User: What surface does this minibinder cover on the copper chaperone PCu(A)C from a Rhodocyclaceae bacterium?

Target: MSFRSHWQGLAASLLLMATAQAAHADVLAIRDAYVREMPPVARNTAAFLVLANPGQAAVTVVGASTPAAARAELHDHLRDGEVMRMRRVESVEVPAGGEVRFAPGGLHVMLMDLAAPLRAGQVVAIDLVLADGQHVTVQAPVRPMATMGMPPAAGGGHGDMRH

Starting binder: QPDYDLSLGETIPLFDGYDDALYSARIIGVDEGELDNDNPDAIVTVEFSRVDDDGVETSTKRMTLRAFKEFLRENAAIFPAQ

Structure prediction before any mutation:
């Protein structure tokens, strides 16, 4: 097995590619980003995503902006008895090695006073502002309302409603 | 899995995202037959409304009842009680 010398060359190349990606990559890794499609009468919508922090120090998000809306804010829902109340939050901390999920009914990026109705298939650029002044760019596709009702891939049967 | 039990013409208040407007939705039509909550693939016509100091805006969209119920789970002002 004489592939050891090639392994050293490949390892160096992979390290270079990894460091280039790290120098190119933001301090947060973004997963599952999307913007909710809303009816044309809506002047606001929400963006959802997962913020992953692969680093050794906490990362704090303090703001957001997008050319798609006049304002973007970090919001959360708070349960007050039987009622969910929306409020702005000033910051969201992502622990070292941890994740924070923005999901319906929880944390979200509120996009306020939309410049135009957003349609499924568009991609919205969202700029997240970090406490240390760094920025993370998110590309969030607009998810259609119809796909919100699709079941998980577990149910293949069609046409028989007797399950 | 709580589900909405919807009626034709029933106005459902929507989640107010921030502005000083009132948002709502209602089913104003069904493509075939009568509204059947047990038929999630039925195509309904939904009227979305926004009311503010300047007046009323509406728009309509045809969608499956399944899709409309999922929209309500994310956007209705209160969680389904039924």
């Amino acid at each position: 097995m004489s592939f050891r010398s090639h392994w050293q060359g490949l390892a160096a190349s992979l390290l270079l590619m990894a460091t280039a990606q790290a120098a190119h990559a933001d301090v947060l890794a973004i997963r599952d980003a999307y913007v909710r499609e809303m009816p044309p009468v809506a002047r606001n919508t929400a963006a959802f995503l997962v913020l992953a922090n692969p680093g050794q120090a906490a990362v704090t998000v303090v703001g957001a902006s997008t050319p798609a809306a006049a304002r973007a804010e970090l919001h959360d829902h708070l349960r007050d008895g039987e009622v969910m109340r929306m409020r702005r939050v000033e910051s969201v901390e992502v622990p070292a090695g941890g994740e924070v999920r923005f999901a319906p009914g929880g944390l979200h990026v509120m996009l306020m006073d939309l410049a135009a109705p957003l349609r499924a298939g568009q991609v919205v650029a969202i700029d997240l502002v970090l406490a240390d002044g760094q920025h993370v760019t998110v590309q969030a596709p607009v998810r259609p309302m119809a796909t919100m009702g699709m079941p998980p891939a577990a149910g293949g049967g069609h046409g028989d409603m007797r399950h | 899995q709580p589900d909405y039990d919807l009626s034709l013409g029933e106005t459902i208040p929507l989640f107010d995202g921030y502005d000083d407007a009132l948002y709502s939705a209602r089913i104003i039509g069904v493509d075939e037959g009568e509204l059947d909550n047990d038929n999630p693939d039925a195509i309904v016509t939904v009227e979305f409304s926004r009311v503010d100091d300047d007046g009323v805006e509406t728009s309509t969209k045809r969608m499956t009842l399944r899709a409309f119920k999922e929209f309500l789970r994310e956007n209705a002002a209160i969680f389904p009680a039924q």

Model: It covers a patch rich in methionine and proline, including target M38, P39, P40, V41, M86 and M145, with charges at R36 and R43. Every structure and binding outcome here is a prediction, with no measurement behind it. Each step modifies the template, meaning the best design so far.

User: What do the substitutions R50I and S59F do?

Model: They bring a large predicted loss. In the template's strands, R50 lies against target V41 and R43, and S59 against target P40. Phenylalanine may crowd that proline, but the variant cannot be placed reliably, so the cause is uncertain.

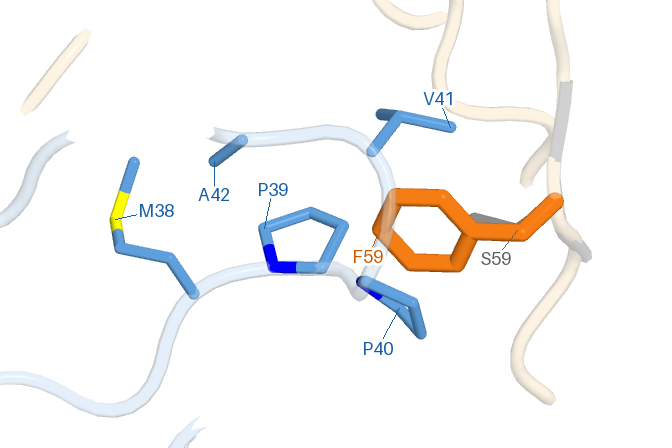
S59F is overlaid on the earlier pose near target P39, P40 and V41, with the old side chain gray, the new orange and target residues blue. Here and below, any dashes link polar atoms that lie close in one sampled model; the text follows the consensus of the predictions, so the two can differ.

User: And Y18E with N75L?

Model: A large predicted gain makes this the template. Loop position 18 moves from target M112 to M86. Helix position 75 gives up a hydrogen bond to target R36 but stays against M38, a plausible match for nonpolar leucine. The binder shifts, its A77 reaching target H77 and P104 while its F15 leaves target M86. Neither substitution can be credited alone.

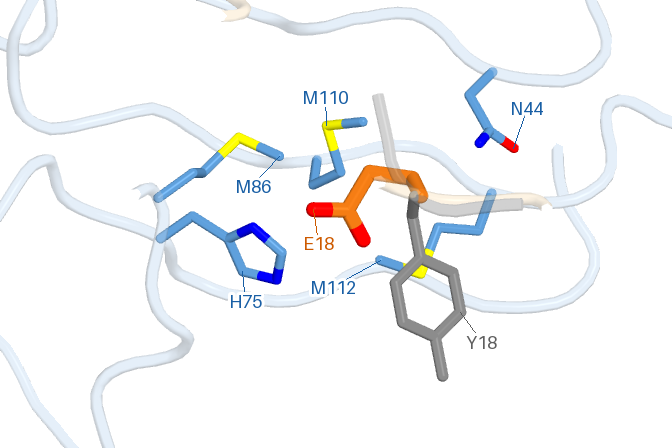
Y18E appears near target M86 and M112, with the old binder overlaid on the new pose.

User: How about L8I, D19F, V51D and L75N?

Model: The predicted loss is large, with no dependable pose. Binder L8 and V51 have no lasting target contact, and D19 only grazes target R43 and N44. Restoring asparagine beside target M38 may undo a hydrophobic fit, though the other substitutions could disturb the fold.

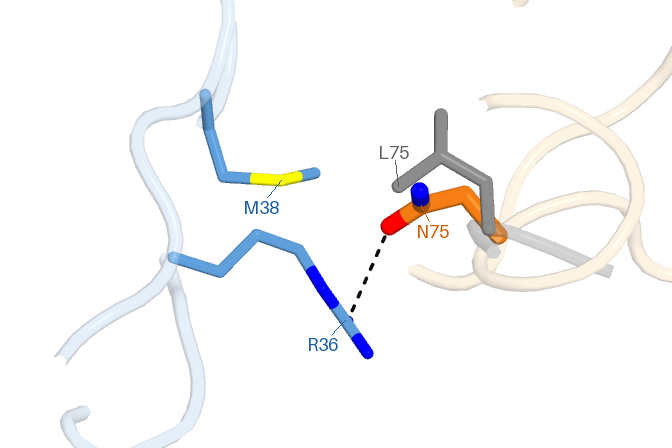
L75N is shown with target R36 and M38.

User: What about E18R, E70K, A77M and I78E?

Model: Together they give a large predicted loss. Helix residue I78 rests on target F48 and P104; glutamate leaves them and forms a salt bridge with target R36. Binder R18 adds a hydrogen bond to target M86's backbone, M77 stays on target P104, and K70 makes no steady contact. The new polar bonds may not repay the lost nonpolar packing.

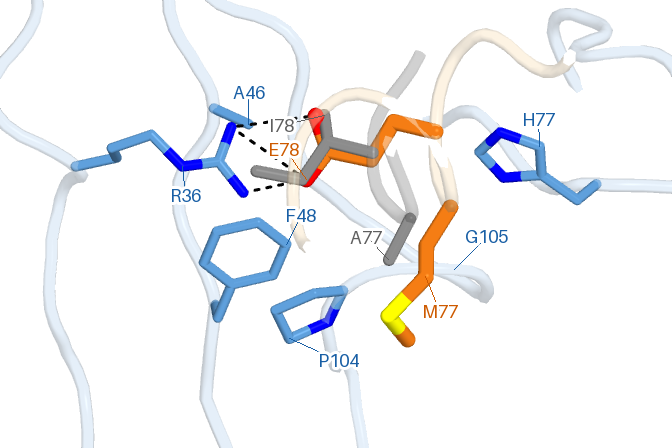
I78E and A77M are shown among target R36, F48, H77 and P104.

User: What follows from R26N, S49A, I78V and F79S?

Model: A large loss is predicted. The shorter V78 touches target H77 instead of F48 and P104. Loop residue F79 covers target M86 and M110, whereas serine merely brushes target M84, and the pose moves. Contacts at binder 26 and 49 are unchanged, so the smaller side chains at 78 and 79 are the likelier cause.

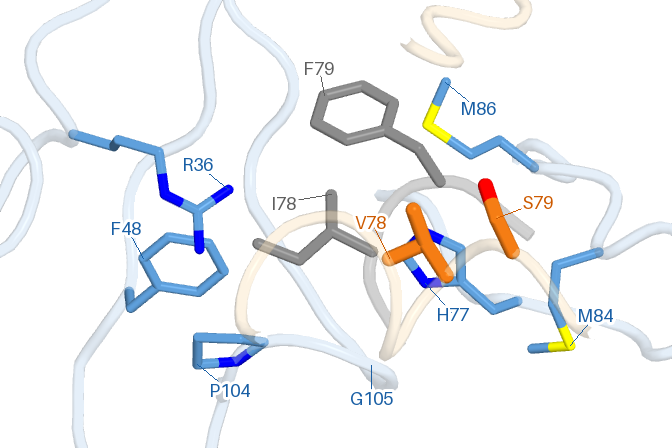
I78V and F79S appear with target F48, H77, M84, M86 and P104.

User: And R26Q with E74Y?

Model: This step is a predicted loss. Helix residue E74 forms a salt bridge with target R36. Tyrosine lies against target R36, F48 and P104 but is uncharged, suggesting that charge matters more than bulk here. Binder position 26 stays off the interface.

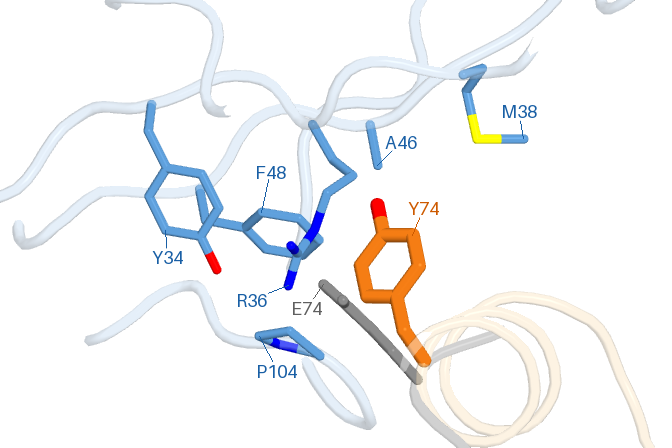
E74Y is shown beside target R36, F48 and P104.

User: How do K61Y and A81Q fare?

Model: Predicted binding is about level, so the template stays. On its strand, Y61 keeps target M145 and adds P40, while loop residue Q81 only skims the target. As the pose shifts, binder D16 gains hydrogen bonds to target R43 and N44, and binder Y23 loses its bond to R43. These changes may cancel.

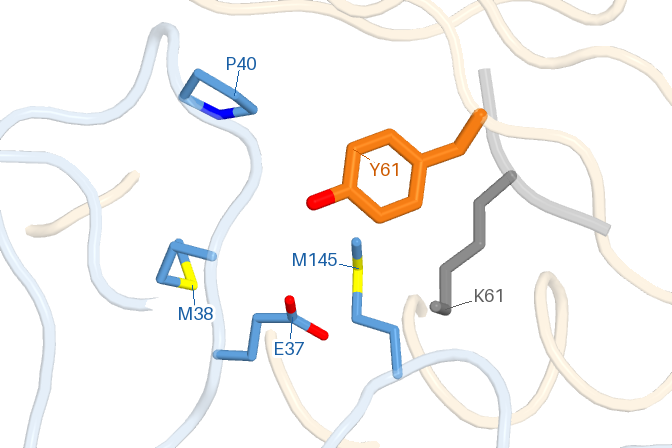
K61Y appears with target P40 and M145.

User: What about R50E and P80A?

Model: They produce a large predicted loss. Binder R50 sits near the like charge of target R43, so reversing it looks attractive. Yet E50 touches only target V41, and binder E57 loses its salt bridge to R43. R50 may help organize that pairing, although P80A also loosens contact with target H77.

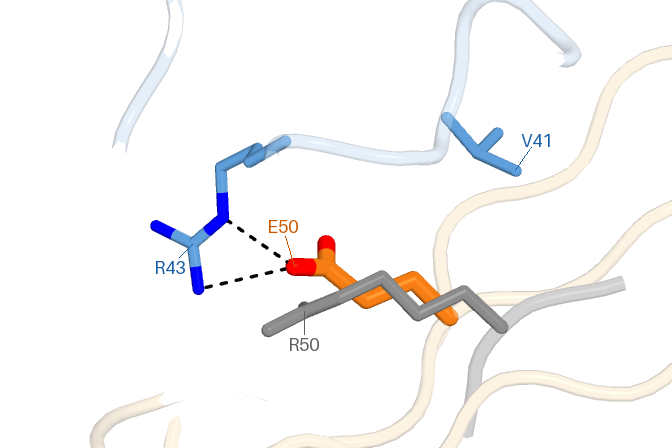
R50E is shown with target V41 and R43.

User: And D31Q, R62E, E70D and E74Q?

Model: The result is a predicted loss. Binder Q74 hydrogen-bonds to target R36 and the M145 backbone, but the salt bridge is gone. Binder D70 reaches target M148, while positions 31 and 62 make no steady contact. As with tyrosine at 74, the missing charge is a plausible cause.

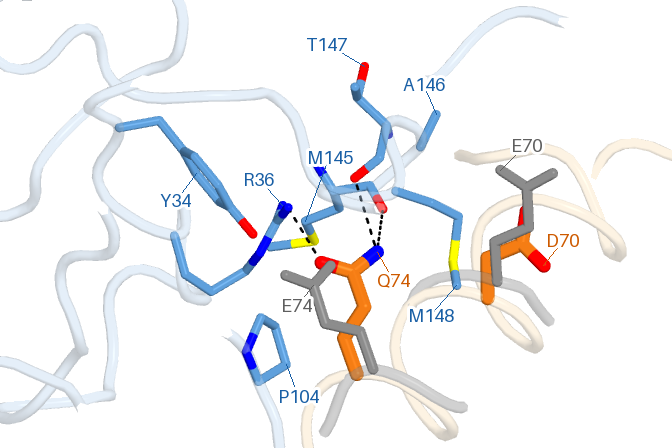
E74Q and E70D appear near target R36, M145 and M148.

User: What happens with V51S, K61F, A67D and F79R?

Model: There is a large predicted loss, and no trustworthy pose. In the template, A67 meets target A146, and F79 meets target M86 and M110. Charges probably suit these nonpolar spots poorly, though nothing separates their effect from the two strand substitutions.

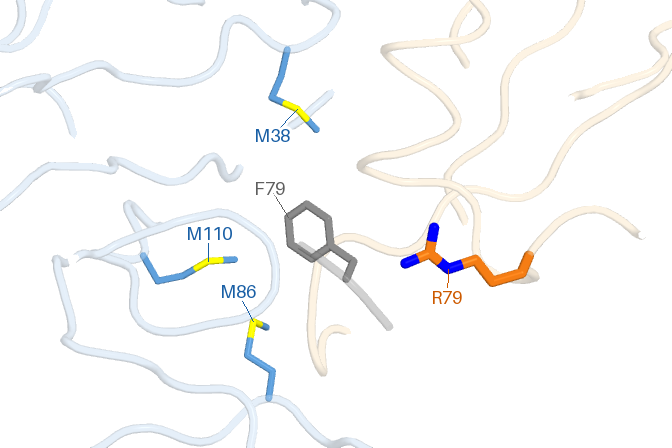
F79R is overlaid on the earlier pose beside target M38, M86 and M110.

User: How about S49D with K61N?

Model: The prediction is essentially unchanged, and neither is kept. Binder position 49 loses a marginal touch on target V41, and N61 still lies against target M145. Lysine, tyrosine and asparagine all keep that contact, so position 61 appears tolerant.

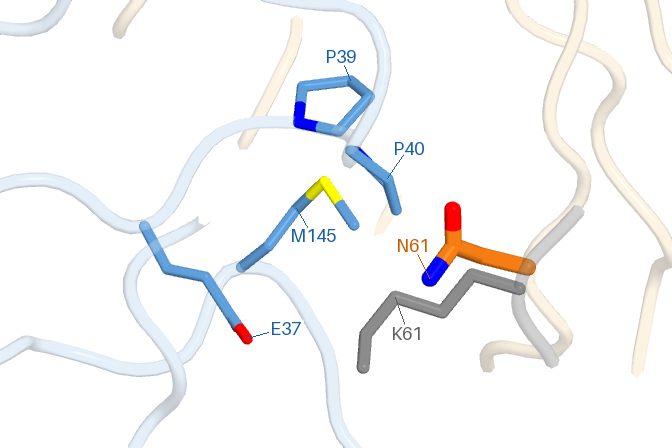
K61N is shown near target P40 and M145.

User: And F48L with F79I?

Model: This pair incurs a large predicted loss. The binder's strand residue F48 sits against target P39 and M145, and its F79 against target M86 and M110. The variant has no reliable placement, but both replacements remain hydrophobic, hinting that aromatic size or shape matters at one or both sites.

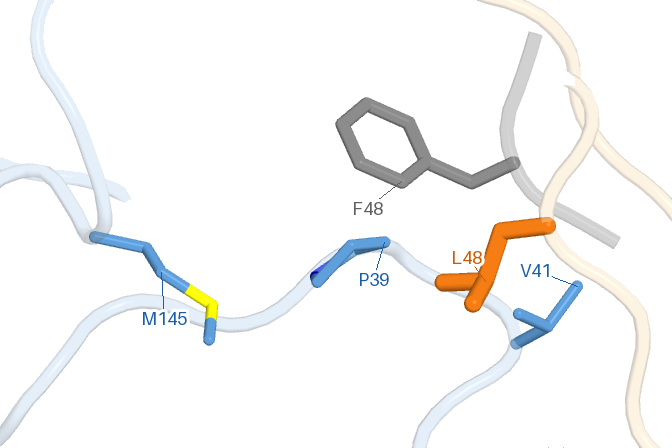
F48L appears with target P39, V41 and M145.

User: What do S59L and A77V do?

Model: They lead to a predicted loss. Binder L59 keeps target P40 and adds V41. In the helix, V77 retains target P104 but loses alanine's backbone hydrogen bonds to target H77 and G105. Its branched side chain may hinder a close approach.

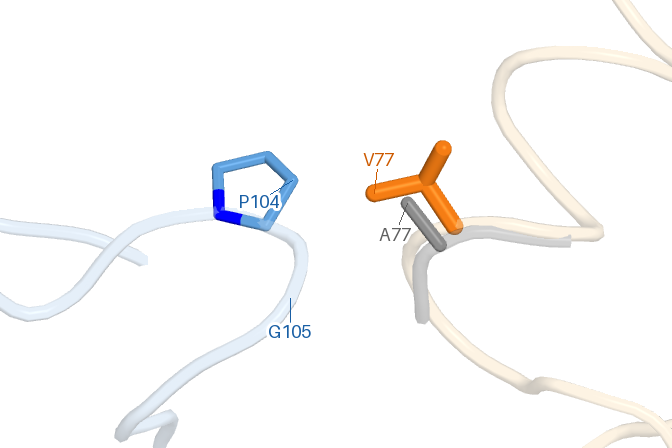
A77V is shown beside target P104 and G105.

User: What about R26L and R50T?

Model: A loss is predicted. Binder L26 stays off the interface, while T50 keeps target V41 but leaves R43. Although binder D16 gains hydrogen bonds, E57 again loses its salt bridge to target R43, strengthening the inference that R50 supports it.

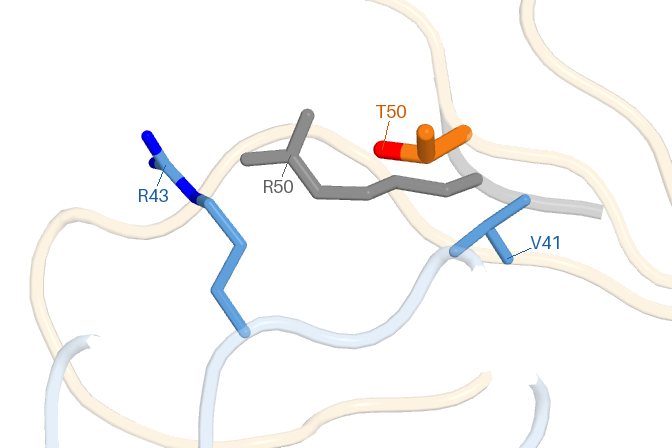
R50T appears with target V41 and R43.

User: And V30A, F48K, M63A and P80R?

Model: The step gives a large predicted loss, leaving the pose unresolved. Charges replace binder F48, against target P39 and M145, and binder P80, against target H77. M63A trims a side chain that meets target A146. Either interface packing or the fold could suffer.

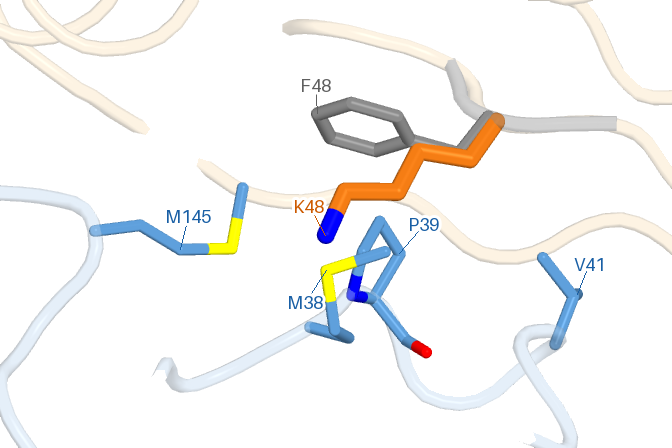
F48K is overlaid on the earlier pose near target P39 and M145.

User: How do L8R, I28T, T58V and T64A fare?

Model: They yield a predicted gain and become the template. Binder positions 8, 28 and 64 have no persistent target contact before or after, and 58 still only grazes target V41. The contacts do not explain the improvement.

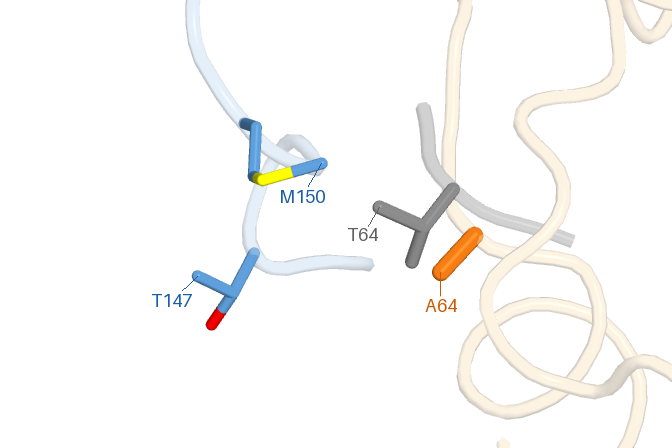
T64A is shown with target T147 and M150.

User: Which design is best overall?

Model: The template carrying Y18E, N75L, L8R, I28T, T58V and T64A, a large predicted gain over the start with a confidently modelled interface.

Final binder: QPDYDLSRGETIPLFDGEDDALYSARITGVDEGELDNDNPDAIVTVEFSRVDDDGVEVSTKRMALRAFKEFLRELAAIFPAQ

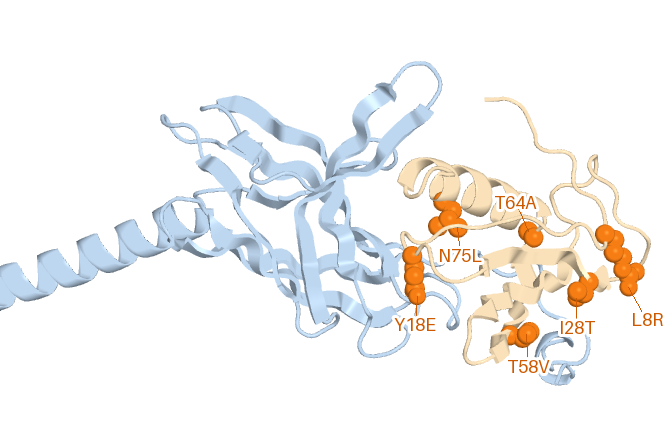
The final complex shows the target in pale blue, the binder in pale orange and side chains differing from the start as orange spheres.

User: What does this target want from a binder?

Model: The predictions favor nonpolar cover for its methionines and prolines: aromatic binder Y23, F48 and F71 around target P39, binder L75 on target M38, binder I78 on target F48 and P104, and binder F79 on target M86 and M110. They also favor acidic binder E74 and E57 opposite target R36 and R43 respectively, with binder R50 retained and small residues at 59 and 77.

Because substitutions come in groups, individual preferences remain inferences. The predictions argue against neutralizing binder E74, replacing its R50, or putting smaller or charged side chains at its positions 48, 78 and 79.